Scientist: The target is a bacterial DUF5615 domain-containing protein, with this sequence: MRFKLDENVPVTFGRLLADAGHDVATVVDEGLVGAADEVIAEACVDEQRALVTQDLDFADIRAYPPAEYAGLVVLRPRTSARDAVLAIAPTLMQRLESASRAGQLWIVESERLRIRE

The starting minibinder is: SNEEKKAHARKIIEMAEKAETVDDLKEIRDYLIESGLANRLAYVYGQLLLVILMLEEGSDPKVVEEAFEKAKKAVLENAQAYIDKLDAQ

Folding the sequences together gives this model.
Amino acid sequence: MRFKLDENVPVTFGRLLADAGHDVATVVDEGLVGAADEVIAEACVDEQRALVTQDLDFADIRAYPPAEYAGLVVLRPRTSARDAVLAIAPTLMQRLESASRAGQLWIVESERLRIRE
Amino acid sequence: SNEEKKAHARKIIEMAEKAETVDDLKEIRDYLIESGLANRLAYVYGQLLLVILMLEEGSDPKVVEEAFEKAKKAVLENAQAYIDKLDAQ
Repeated sequence: MRFKLDENVPVTFGRLLADAGHDVATVVDEGLVGAADEVIAEACVDEQRALVTQDLDFADIRAYPPAEYAGLVVLRPRTSARDAVLAIAPTLMQRLESASRAGQLWIVESERLRIRE
Repeated sequence: SNEEKKAHARKIIEMAEKAETVDDLKEIRDYLIESGLANRLAYVYGQLLLVILMLEEGSDPKVVEEAFEKAKKAVLENAQAYIDKLDAQ
């Protein structure tokens, strides 16, 4: 699957996805650090990449209608600690095998996933 | 075949039961890929990748130990559940 990681997602999360065989781009590598949310969202559409972010603003389906995106993945770790964010990756990988995320908003926690359209 | 898939899953369980080191986990990771089960057991695969990465980065030994045990539990439970699913078909 093709992902774009927002600047608030640890680079190591991207390494986990890449090691699992996914195609990962980052906001950092593309020089988009500090860009407005709309610019990041537009880049995801242009590149046909699902966005991975910790920013709950992307969970607002009126501002970011899920149908317009290859996928919107909002991570909600139990704490802001890096290890807590990384612990979400196995759950995400599991759900990727069982569901399409195109046109969907995924809210992913360590042991659960919520899907909105 | 389902018999081949079950044999692979049983082998993975055996490897996890004996696993004590990161090299043991890397062997399980590689076997998941070679047997074609990495996608089917993606949660297990993700847990293995996470533990290996934590250890390679020098994470707190207590955190690594907890993640190691969680990964072993995930292998044992999910590989057995997969066998049970195939038996029910």

All structures and binding effects discussed here are predicted rather than measured.

Is binding diminished in the binder's Q47M mutant?

Colleague: No, predicted binding is about the same. Binder Q47, in helix 3, rests against target P90, and methionine does likewise, while a salt bridge from binder K70 to target E111 is lost. The greasier side chain finds no new partner, and the starting design remains the current lead.

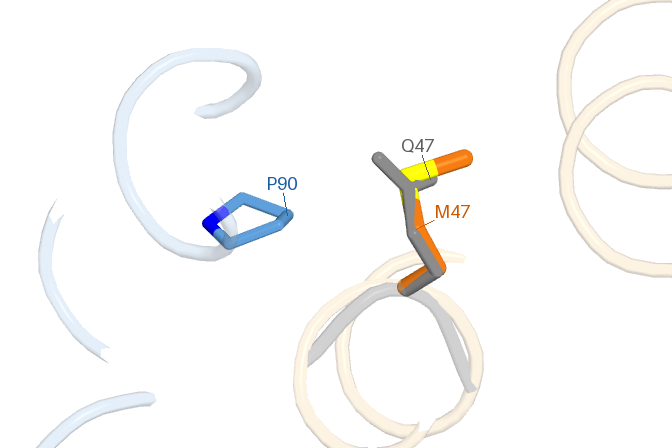
Q47M beside target P90, with the old side chain in gray, the new one in orange and the target residue in blue. The close-ups each come from a single predicted structure, whose polar contacts are dashed; the description keeps to bonds found in a majority of the models.

Scientist: I need a binder at least as good as the current lead. Does Q47F clear that bar?

Colleague: No, it is predicted to fall short. Phenylalanine still meets target P90, but binder M54 loses its contact with target D83, and binder K70 its salt bridge with target E111. A rigid ring here may disturb how the neighbouring surfaces meet.

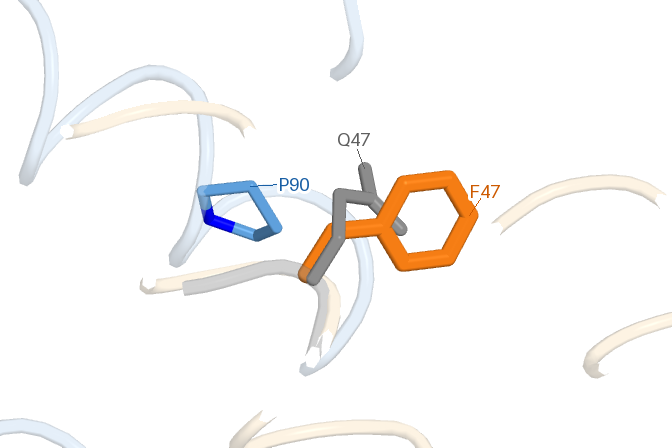
Q47F beside target P90.

Scientist: Would you expect E57R to destabilise the complex?

Colleague: Yes, it is likely to be greatly destabilised. Binder E57, in helix 3, hydrogen-bonds to target T12 and forms salt bridges with target R15 and R82. The mutant cannot be placed reliably on the target, so its contacts are unknown, but a positive charge beside those arginines would plausibly be repelled.

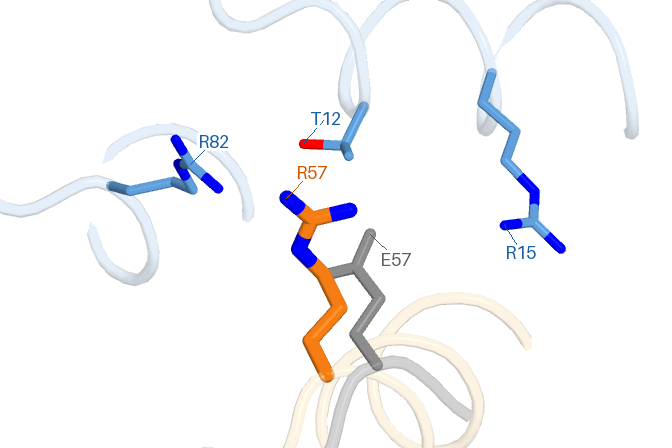
E57R with target T12, R15 and R82.

Scientist: Would L49F be a stronger or a weaker candidate?

Colleague: Weaker, the prediction suggests. Binder L49, in helix 3, lies against target D19 and A20. With phenylalanine, no dependable bound arrangement emerges, so it is only an inference that the ring fits this spot poorly.

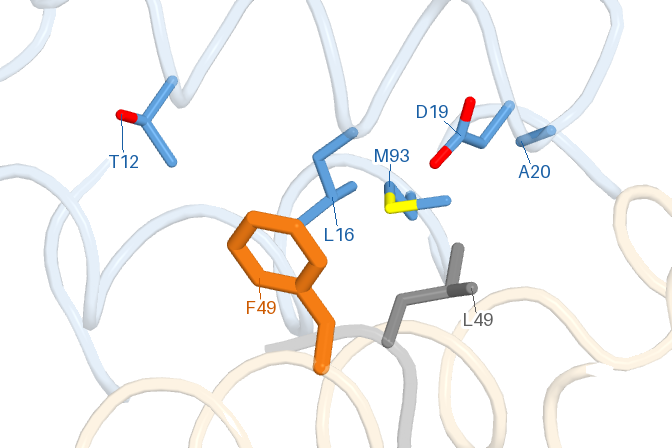
L49F with target T12, L16, D19, A20 and M93.

Scientist: What is the net effect of N39K on binding?

Colleague: A predicted gain, and this mutant becomes the current lead. Binder N39 sits in a loop and touches target E97. Lysine keeps that contact and brings a positive charge to the acidic side chain, which probably accounts for the improvement.

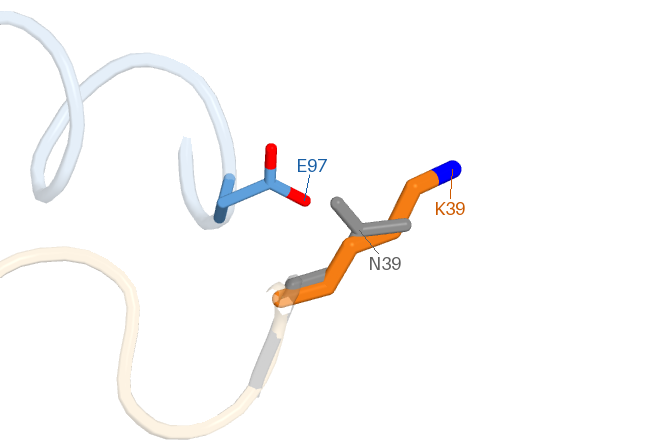
N39K beside target E97.

Scientist: With K39 in place, does R40A diminish binding?

Colleague: No, predicted binding is enhanced. Neither arginine nor alanine at this binder loop position makes a lasting contact with the target, so the contacts don't explain the gain. The current lead is now N39K+R40A.

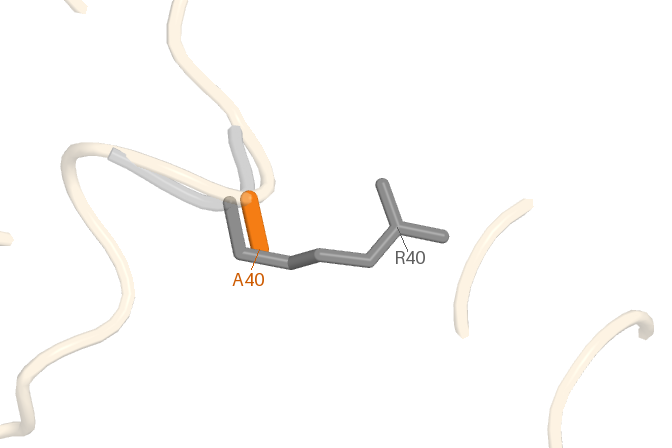
R40A on the binder, with no target residue near enough to be drawn.

Scientist: Is the Y45N mutant at least as good as that lead?

Colleague: Yes, it is expected to match it. Binder Y45, in helix 3, leans on target A20 and M93, whereas asparagine only grazes M93. Meanwhile, binder L49 gains contact with target L16, and binder M54 and V63 with target D83, which may offset the missing ring. With no advantage to the change, the lead keeps Y45.

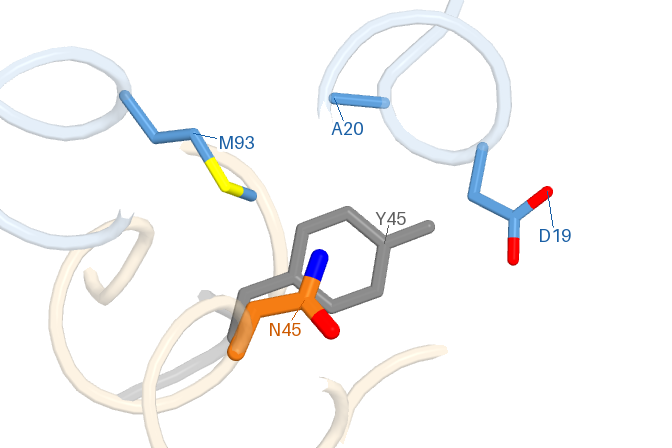
Y45N with target D19, A20 and M93.

Scientist: Would you expect K39W to destabilise the complex?

Colleague: Yes, I would expect a large loss of stability. Tryptophan touches target E97 just as lysine does, but it offers a bulky, neutral ring in place of a positive charge. Contact alone seems insufficient in this binder loop, and complementary charge is probably what counts.

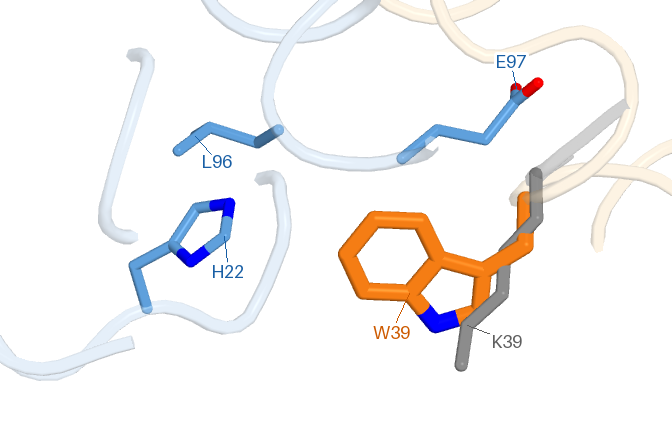
K39W with target H22, L96 and E97.

Scientist: Does Y43R make a stronger or a weaker candidate?

Colleague: A far weaker one, as modelled. Binder Y43, in helix 3, lies across target P90, T91 and Q94. Arginine hydrogen-bonds to T91 and Q94 and forms a salt bridge with target E111, but retains only the Q94 packing. Elsewhere, binder A42 reaches target E97 and binder L50 leaves target L16. The new polar bonds apparently cannot replace the ring's fit over P90 and T91.

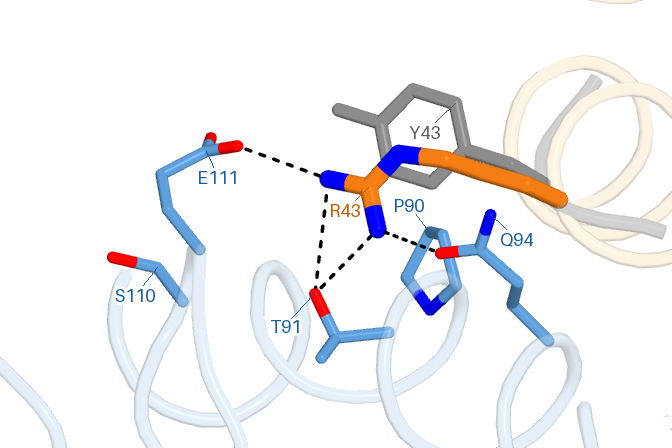
Y43R with target P90, T91, Q94, S110 and E111.

Scientist: What is the net effect of L49F when it is made on N39K+R40A?

Colleague: A large loss in predicted binding. Phenylalanine contacts target L16 instead of leucine's partners, target D19 and A20. Binder L50 and L53 both lose L16, and binder Y45 loses A20, although binder A42 gains target M93. The ring may be crowding its neighbours off the target helix.

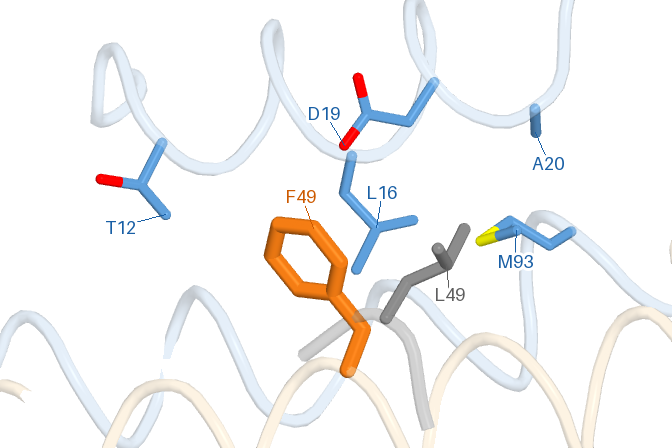
L49F with target T12, L16, D19, A20 and M93.

Scientist: Is binding diminished in the Y43S mutant?

Colleague: Yes, it is predicted to drop sharply. Serine keeps the contact with target Q94 but gives up target P90 and T91. It has a hydroxyl, as tyrosine does, but presumably is too short to cover that surface.

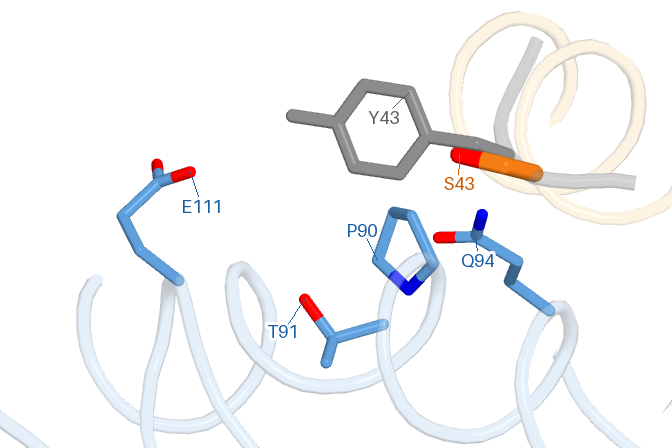
Y43S with target P90, T91, Q94 and E111.

Scientist: Does E57Q clear the bar set by the current lead?

Colleague: Yes, the predictions put it about level, so the lead keeps E57. Glutamine gives up the hydrogen bond to target T12 and the salt bridge with target R82, and hydrogen-bonds to target D83 instead. Binder M54 and S59 also pick up D83, while binder L50 trades target L16 for A87. Removing the charge seems tolerable because other contacts compensate, whereas reversing it is costly.

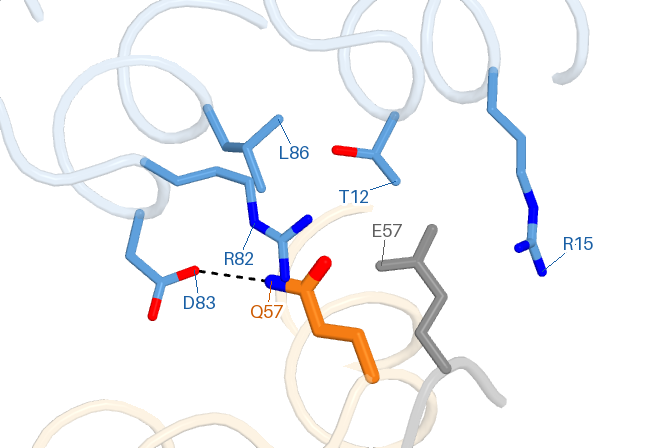
E57Q with target T12, R15, R82, D83 and L86.

Scientist: Would G46T destabilise the complex?

Colleague: Yes, the modelled complex is less stable. Binder G46, in helix 3, only brushes target P90 and M93, while threonine presses against both and against target A89. Binder A42 gains target M93 and binder L49 gains target L16, but binder Y45 loses target A20. Despite the added contacts, a branched side chain may be too much where glycine lets the helices approach closely.

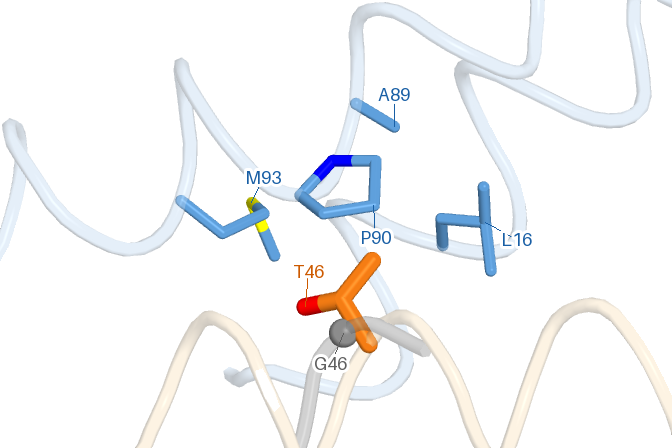
G46T with target L16, A89, P90 and M93.

Scientist: Would L53F be a stronger or a weaker candidate?

Colleague: Weaker, by prediction. Binder L53, in helix 3, nestles against target T12, R15 and L16. Phenylalanine loses L16, as does binder L50. Binder E57 also loses its hydrogen bond to T12 and ends up near the like charge of target D83. Poorer packing and that repulsion could both contribute.

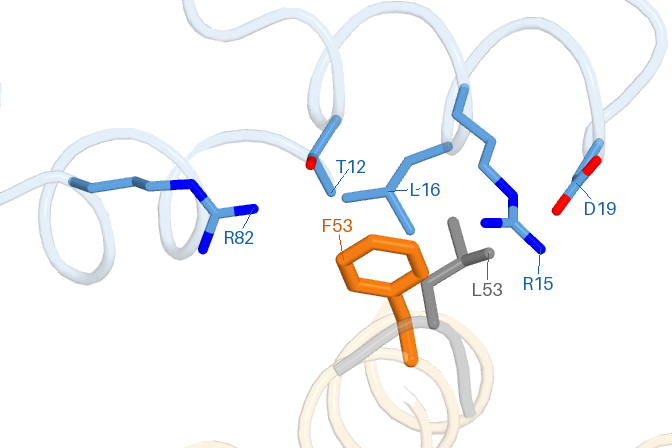
L53F with target T12, R15, L16, D19 and R82.

Scientist: What net effect does Y43H have?

Colleague: A large loss in computed binding. Histidine holds on to target P90 and Q94 but not T91, while binder V63 gains target D83. Even another aromatic ring does poorly here. Arginine, serine and histidine all lose the packing against T91, which suggests that tyrosine's size and shape matter.

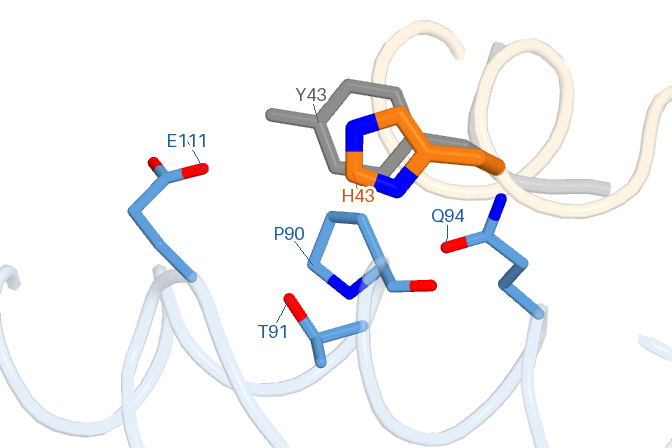
Y43H with target P90, T91, Q94 and E111.

Scientist: Is binding diminished in the L53Y mutant?

Colleague: No, it is predicted to be enhanced, and the current lead becomes N39K+R40A+L53Y. Tyrosine preserves leucine's contacts with target T12, R15 and L16 and adds a hydrogen bond to target D19. Since phenylalanine fares worse here, the hydroxyl is the likely difference. Binder Y43 also gains a hydrogen bond to target E111, binder L49 reaches L16, and binder M54 reaches target D83, while binder Y45 loses target A20 and binder L50 loses L16.

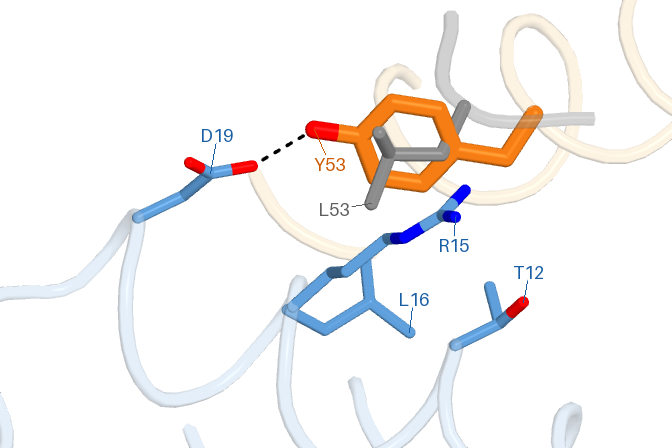
L53Y with target T12, R15, L16 and D19.

Scientist: I still need to equal the current lead. Does Y45R manage it?

Colleague: No, its predicted binding falls short. In this lead, binder Y45 hydrogen-bonds to the backbone of target D19 and rests against both D19 and target M93. Arginine keeps the hydrogen bond and adds a salt bridge with D19, but loses the packing. Unlike Y45N, it gains no contacts elsewhere, which may be why the loss tells.

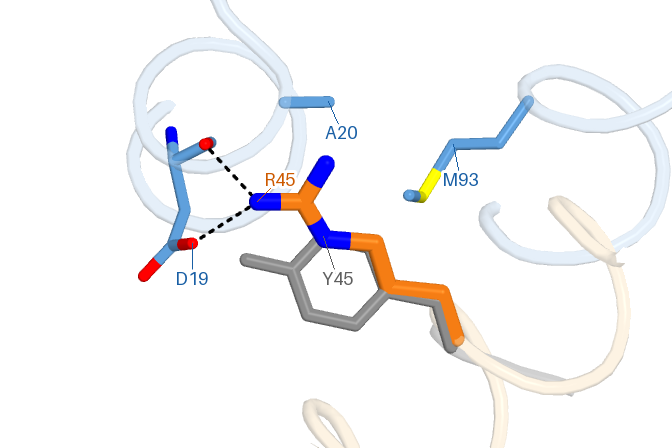
Y45R with target D19, A20 and M93.

Scientist: Would you expect Q47L to destabilise the complex?

Colleague: Yes, severely, according to the prediction. Leucine still touches target P90, but the binder shifts on the target. Binder Y45 and L49 gain target A20, and binder Y53 hydrogen-bonds to target T12. In exchange, binder Y43 loses its bond to target E111, and binder L49 and Y53 lose target L16. Since methionine is tolerated in the starting design, leucine's branched shape is a likelier cause than its hydrophobicity.

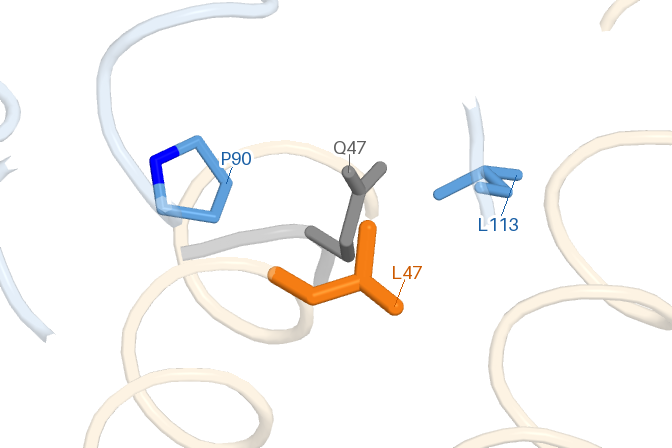
Q47L with target P90 and L113.

Scientist: Which design comes out best overall?

Colleague: N39K+R40A+L53Y, which is predicted to bind far better than the start and has a confidently modelled interface. Its sequence is: SNEEKKAHARKIIEMAEKAETVDDLKEIRDYLIESGLAKALAYVYGQLLLVIYMLEEGSDPKVVEEAFEKAKKAVLENAQAYIDKLDAQ

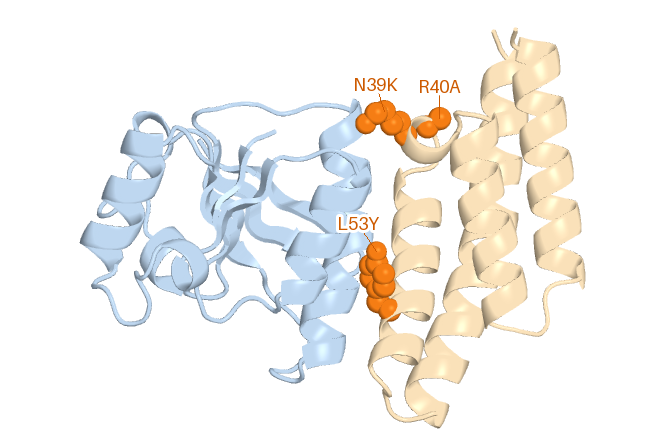
The whole final complex, with the target in pale blue, the binder in pale orange and the side chains that differ from the start as orange spheres.

Scientist: So what does this target want from a binder?

Colleague: The predictions favor a closely fitting helix 3 with tyrosines at binder positions 43 and 53. Y43 covers target P90, T91 and Q94 and hydrogen-bonds to target E111. Y53 covers target T12, R15 and L16 and hydrogen-bonds to target D19. Between them, the binder does best with tiny glycine at 46, flexible glutamine or methionine at 47, and leucine at 49.

On either side, they favor a positive lysine at binder 39, which forms a salt bridge with target E97 in the final design, and alanine over arginine at 40. Binder 45 accepts tyrosine or asparagine, and binder 57 glutamate or glutamine, though those ties come from the lead without Y53.

They disfavor arginine at binder 45 or 57, tryptophan at 39, threonine at 46, leucine at 47, and phenylalanine at 47, 49 or 53, along with every replacement tried for Y43. An added salt bridge or extra contact is not expected to help when it comes at the cost of a good fit.